Mutating a nanobody against a phytocyanin domain

The target is a phytocyanin domain-containing protein from a plant of the Heliantheae alliance. The site is a stretch of beta strands and neighboring loops, rich in aromatic side chains, with a few charged ones among them.

Target sequence: MASSNLHIVVVTTLVVVASMHFSTTTAATSYLVGGANGWHLPSNPHHYEEWAKGKKFVKGDQFFFIYKKEEHNVAYVKRKEDFDKCNITAVDYVYKSGGVPSWIFNEVEIVYFICTIHCAKGQKVVIDVKAS

Starting nanobody sequence: EVQLVESGGGVVQPGGSLRLSCAASGFLSSSFITYWYRQAAGIERELIASILTPDLTYYVDSVKGRFTISRDNSENTMYLQMNSLRAEDTGLYYCAAKRAGTGRIFPGPEYWGQGTLVTVSS

Predicted starting complex, target first:
């Protein structure tokens, strides 16, 4: 195969090379946040809480948000209080560009995702990343 | 560094089909997220299809059922099969890619092709 491959992702390449095979990838999960319908205004305000319930999120998991541009965005706040109240003035980061943004979290942390437009109607989710 | 080059665009009648190709130079592992975007004149580029994981694809509603995204890792090439083409599918089609695991800094595409033009006209 063409080898203008510059070994540009040495870590990723080595994981694939070391075992093309499975060892780390079987431990990590890719999630479509909210399930098959993605990131939308839920008819049930507990939809995202229910989606997250019973799942064990760990370091290395990847979280995809699928939504129509202009109708939604993906933001996060640092504090649970701001998440609970949907305090959009406290957002730490907002991604508006559409597409299918994704995040991977490589540390133990709690991430409070909201849509700044529909947070009060339940478009918000807690991603609680555990060690294992 | 990954470089992406699209090909396969052209003029086609409504109801017709085209297959776009996107050749990657450099390493494009199966863990890269791959995308097709299109841009009609005067409009922002819009996502139309993506391979998110080897087992998960995404399509916008306007192309679902008509377009199929795929990739051939042995040829380091991505494809967009476009069937039942309509006039509103006219535009410049871009492939794009993102390295999985680049985390918080870059939630969207990292690498872009230069585009290939598709014109659907009677």
């Amino acid at each position: 195969m063409a080898s203008s491959n510059l070994h540009i992702v040495v870590v990723t390449t080595l994981v694939v090379v070391a075992s093309m095979h499975f060892s780390t990838t079987t431990a990590a999960t890719s999630y479509l946040v909210g399930g098959a319908n993605g990131w939308h205004l839920p008819s049930n305000p507990h939809h995202y809480e229910e989606w997250a319930k019973g799942k064990k999120f760990v370091k290395g998991d990847q979280f995809f948000f699928i939504y129509k541009k202009e109708e939604h965005n993906v933001a996060y706040v640092k504090r649970k209080e701001d998440f609970d109240k949907c305090n959009i003035t406290a957002v730490d980061y907002v991604y508006k560009s559409g597409g299918v943004p994704s995040w991977i979290f490589n540390e133990v942390e709690i991430v409070y995702f909201i849509c700044t437009i529909h947070c009060a109607k339940g478009q918000k989710v807690v991603i609680d990343v555990k060690a294992s | 560094e990954v470089q992406l080059v699209e090909s396969g665009g052209g003029v086609v009648q409504p109801g017709g089909s085209l297959r776009l190709s996107c050749a990657a130079s450099g390493f494009l592992s199966s863990s890269f997220i791959t995308y097709w975007y299109r841009q009609a004149a005067g409009i922002e580029r819009e996502l139309i299809a993506s391979i998110l994981t080897p087992d998960l694809t995404y399509y916008v509603d306007s192309v679902k059922g008509r377009f199929t995204i795929s990739r051939d890792n042995s040829e380091n090439t991505m494809y967009l099969q476009m069937n039942s083409l309509r006039a509103e599918d006219t535009g410049l089609y871009y492939c794009a890619a993102k390295r999985a695991g680049t985390g918080r800094i870059f939630p969207g595409p990292e690498y872009w092709g230069q585009g290939t033009l598709v014109t659907v006209s009677s």

All structures and binding changes here are computed by a model rather than measured. Residues are numbered sequentially along each chain, not by an antibody scheme. Each variant is made from, and compared with, the best design so far, called the baseline.

We begin with L52K+P107T. The nanobody's L52, in CDR2, rests on target F64 and V100. Its P107, in CDR3, lies against target Y95, P101 and W103 and shares a backbone hydrogen bond with S102. The variant is predicted to bind far worse, and the model cannot place it reliably. Both mutations put polar side chains at hydrophobic contacts, so either could be responsible.

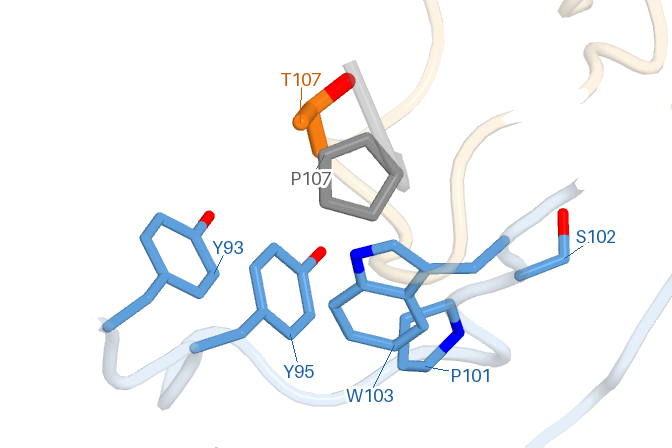
P107T on the earlier pose near target Y95, P101 and W103, with the old side chain gray, the new one orange and target residues blue. Dashes in these pictures mark polar contacts in a single prediction; the description keeps to bonds found in a majority of the models.

In I33V+A100P, the original CDR1 isoleucine touches target F64, while the CDR3 alanine grazes target Q62 and I104. Predicted affinity is about the same, so the baseline stays. The pose shifts, but V33 still reaches F64 and P100 brushes I104, which may be why little changes.

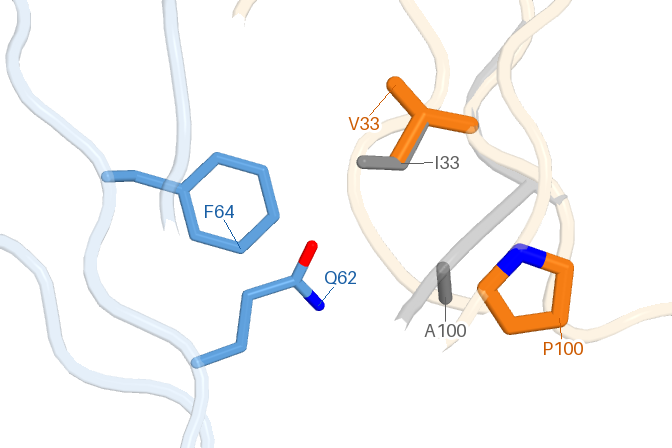
I33V+A100P near target Q62 and F64, with the old binder laid onto the new pose.

T53R+G101H replaces a CDR2 threonine that sits against target F64 and a CDR3 glycine in faint contact with target I104. Computed binding drops sharply, leaving no dependable pose. Both new residues are much larger, so crowding is a plausible cause.

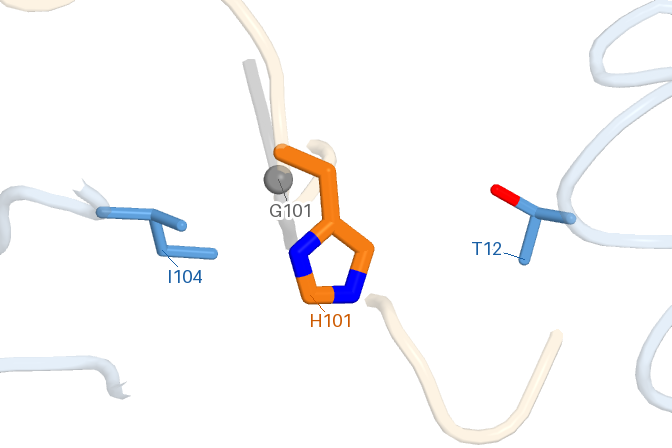
G101H on the earlier pose, with target T12 and I104.

Next comes Y58M+R104K. In CDR2, Y58 covers target I66 and V100. In CDR3, R104 lies along target W103 and F105 and forms a salt bridge with E109. Predicted affinity is far lower, and the binding mode becomes uncertain. Methionine lacks the ring, and lysine keeps the charge without arginine's reach or flat tip; either loss might matter.

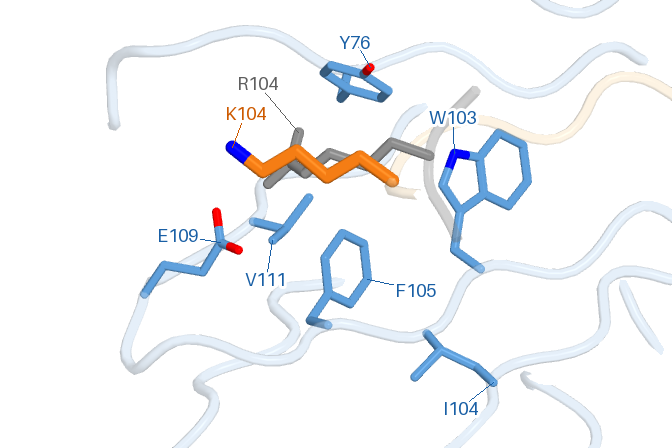
R104K on the earlier pose, with target W103, F105 and E109.

F27H+I33Y changes two CDR1 residues: F27, which has no lasting target contact, and I33, on target F64. The prediction comes out about level, and neither mutation is kept. Y33 holds on to F64 and adds a hydrogen bond to target Q62. As the pose shifts, binder I105 gains target Y93 and W103, but binder P107 loses its backbone bond and Y58 leaves target V100. The gains and losses seem to cancel.

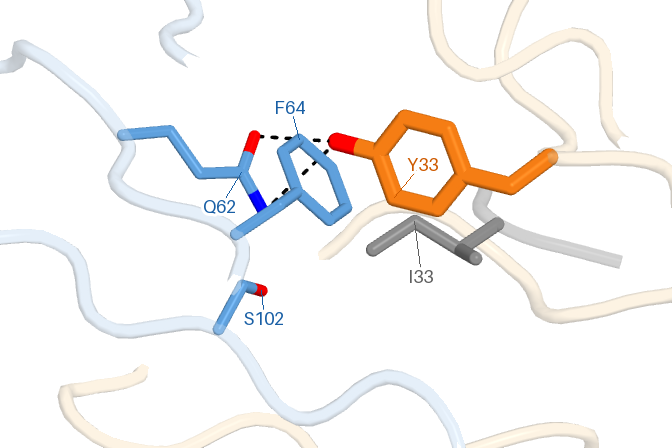
I33Y with target Q62, F64 and S102.

G26Y+G108H replaces a CDR1 glycine with no regular partner on the target and a CDR3 glycine that skims target Y95. This is predicted to weaken binding greatly, and no convincing complex emerges. Such sparse contacts do not explain the loss, though the loops may need a glycine's flexibility.

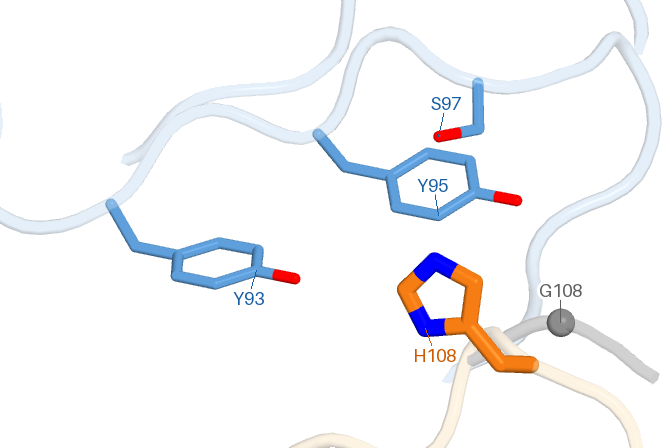
G108H with target Y93, Y95 and S97.

R104N+I105R moves an arginine one step along CDR3. The old R104 contacts target W103, F105 and E109, whereas I105 has no consistent contact. The variant is predicted to bind better and becomes the baseline. In a shifted pose, R105 takes over target F105 and the E109 salt bridge, while N104 only grazes target W103 and I104. Arginine may serve this aromatic and acidic patch better from its new position.

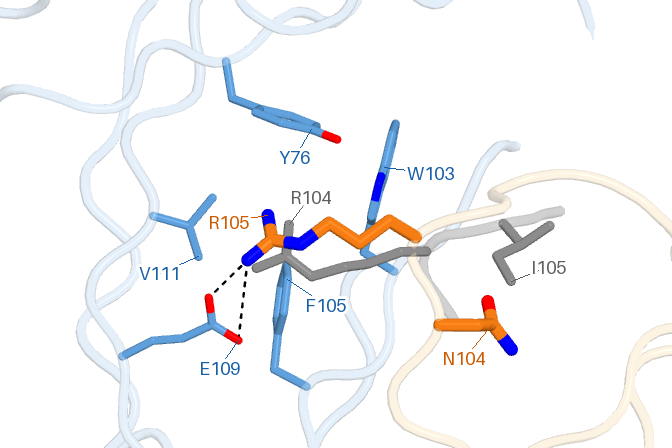
R104N+I105R with target W103, F105 and E109.

Also in CDR3, G103R+F106P alters two lightly engaged residues: G103 brushes target I104 and N106, and F106 brushes target S102. Computed binding goes up, and both mutations are carried forward. The pose moves again. R103 lies on target F105, pairs with E109 and makes a backbone hydrogen bond to Y76, while P106 settles against target Y93. Binder R105 gives up target F105, binder K98 trades target S102 for Y95, and binder Y35 bonds to the backbone of target V100. The new arginine and a stiffer loop could both help, but their effects cannot be separated.

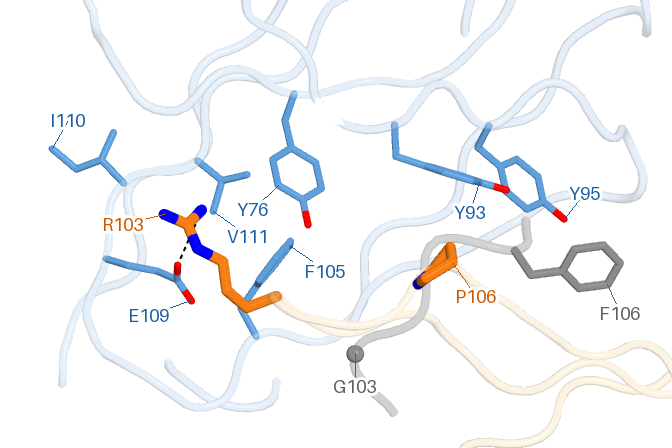
G103R+F106P near target Y76, Y93, F105 and E109, with the old binder laid onto the new pose.

L52F+A100L enlarges two hydrophobic residues, L52 on target F64 and V100, and A100, which now rests on target I104. The variant comes out far behind in the prediction, without a trustworthy pose. At least one of these spots probably lacks room for more bulk.

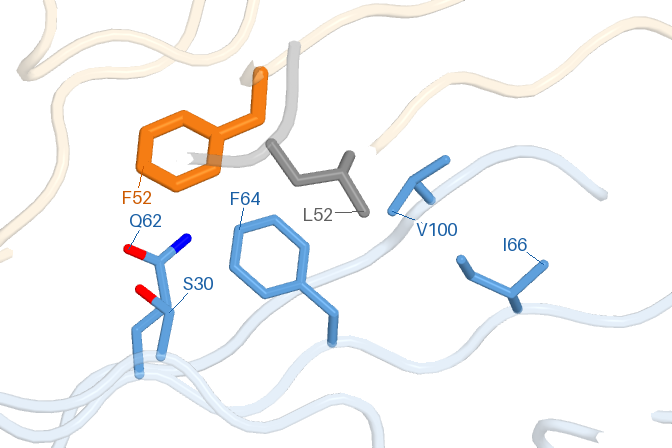
L52F with target F64, I66 and V100.

Y58R+G101A changes the tyrosine lying on target I66 and the glycine whose backbone now hydrogen bonds to the backbone of target S102 and I104. Predicted affinity is much lower. Yet R58 still touches I66, and A101 keeps both bonds and adds target W103, while binder P107 slides from target P101 to Y93. These modest changes do not account for so large a drop.

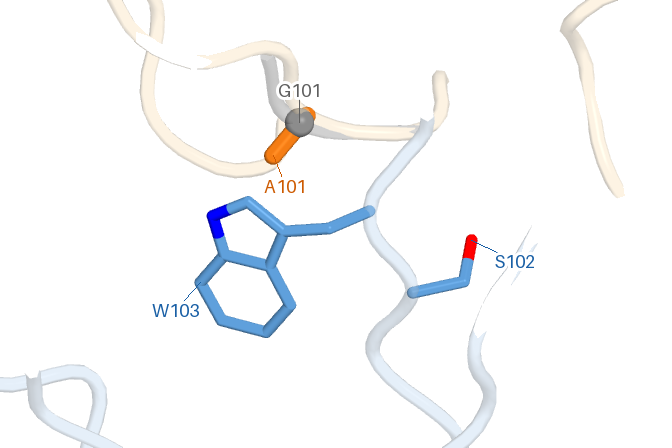
G101A with target S102 and W103.

In T102Y+P107F, the CDR3 threonine lightly touches target Y76, W103, I104 and F105, and the proline nestles among target Y95, P101 and W103. The pair is predicted to bind far worse, and its placement is unresolved. The large rings may not fit, or the loop may depend on proline's rigidity.

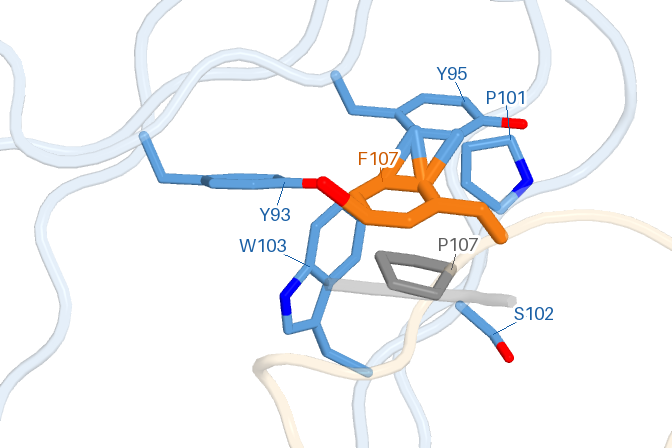
P107F with target Y95, P101 and W103.

I33V+G101A recombines two earlier mutations, at the isoleucine on target F64 and the glycine bonded to target S102 and I104. Computed binding goes down. Those contacts survive and A101 again reaches target W103, but binder L47 loses target G99, and binder P107 again swaps target P101 for Y93. Since I33V appeared in a neutral variant, suspicion falls on the alanine nudging CDR3, though it is never tested alone.

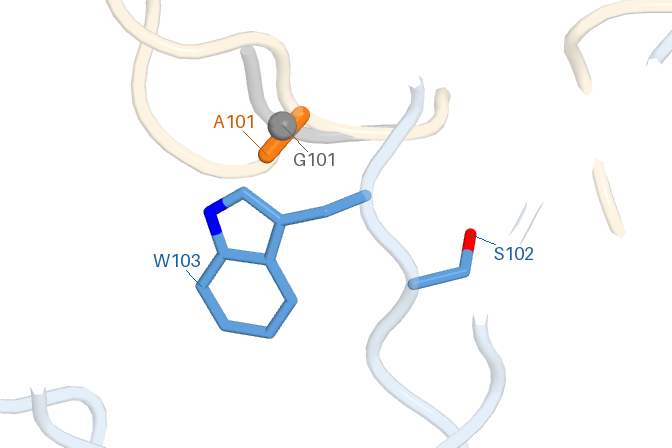
G101A beside target S102 and W103.

G108E+E110D alters the end of CDR3, where G108 now has no persistent contact and E110 just reaches target Y95. It is predicted to weaken binding. Neither new residue engages the target steadily, so the contacts offer no clear reason. Losing the glycine may affect the loop's shape.

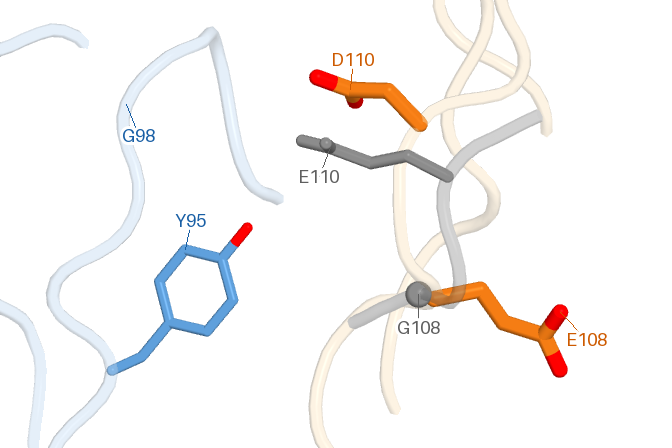
G108E+E110D with target Y95 and G98.

T34M+N104D changes a CDR1 threonine with no stable target contact and the CDR3 asparagine, which grazes target Y76. Predicted affinity is higher, making this the baseline. M34 stays off the target and D104 only brushes target Y76 and Y93, but binder R103 now leans on Y76. The benefit looks indirect, perhaps from better internal packing or from the aspartate steadying its two arginine neighbors.

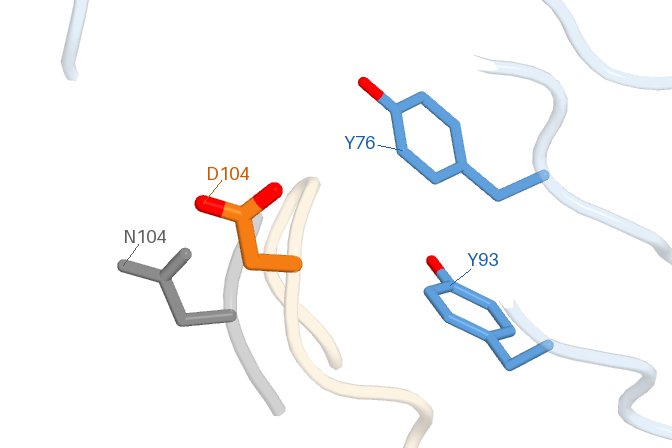
N104D with target Y76 and Y93.

L52S+Y58W returns to CDR2, where L52 contacts target F64 and V100, and Y58 contacts target I66 and V100. Computed binding falls steeply, and the model finds no reliable arrangement. Serine may leave a hydrophobic gap, and tryptophan may be too large.

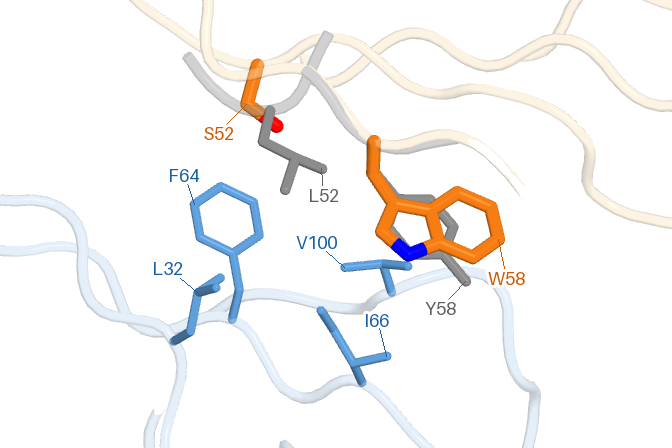
L52S+Y58W on the earlier pose, with target L32, F64, I66 and V100.

The best design overall carries T34M+G103R+N104D+I105R+F106P, with position 104 having passed from arginine through asparagine to aspartate. It is predicted to bind far better than the start, and its modelled interface is confident.

Final sequence: EVQLVESGGGVVQPGGSLRLSCAASGFLSSSFIMYWYRQAAGIERELIASILTPDLTYYVDSVKGRFTISRDNSENTMYLQMNSLRAEDTGLYYCAAKRAGTRDRPPGPEYWGQGTLVTVSS

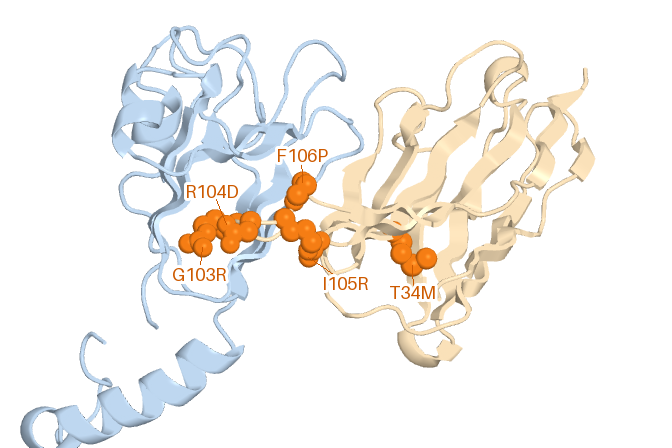
The final complex, with the target pale blue, the binder pale orange and side chains that differ from the start as orange spheres.

Against this target, the predictions favor keeping the original cover over the hydrophobic patch of F64, I66 and V100: binder I33, L52, T53 and Y58. Position 33 appears to tolerate valine or tyrosine, but every variant that alters the leucine, threonine or tyrosine of CDR2 is predicted to bind far worse, always with a second mutation present.

In CDR3, they favor small residues at binder positions 100 and 101, where glycine pairs with the backbone of target S102 and I104. They also favor arginine at 103, reaching target Y76, F105 and E109, and prolines at 106 and 107 against the rings of target Y93, Y95 and W103. With the caution that all mutations came in pairs, the changes to avoid are polar or bulkier replacements for binder L52 and P107, large side chains at positions 100 to 102, and the loss of glycine at 101 or 108.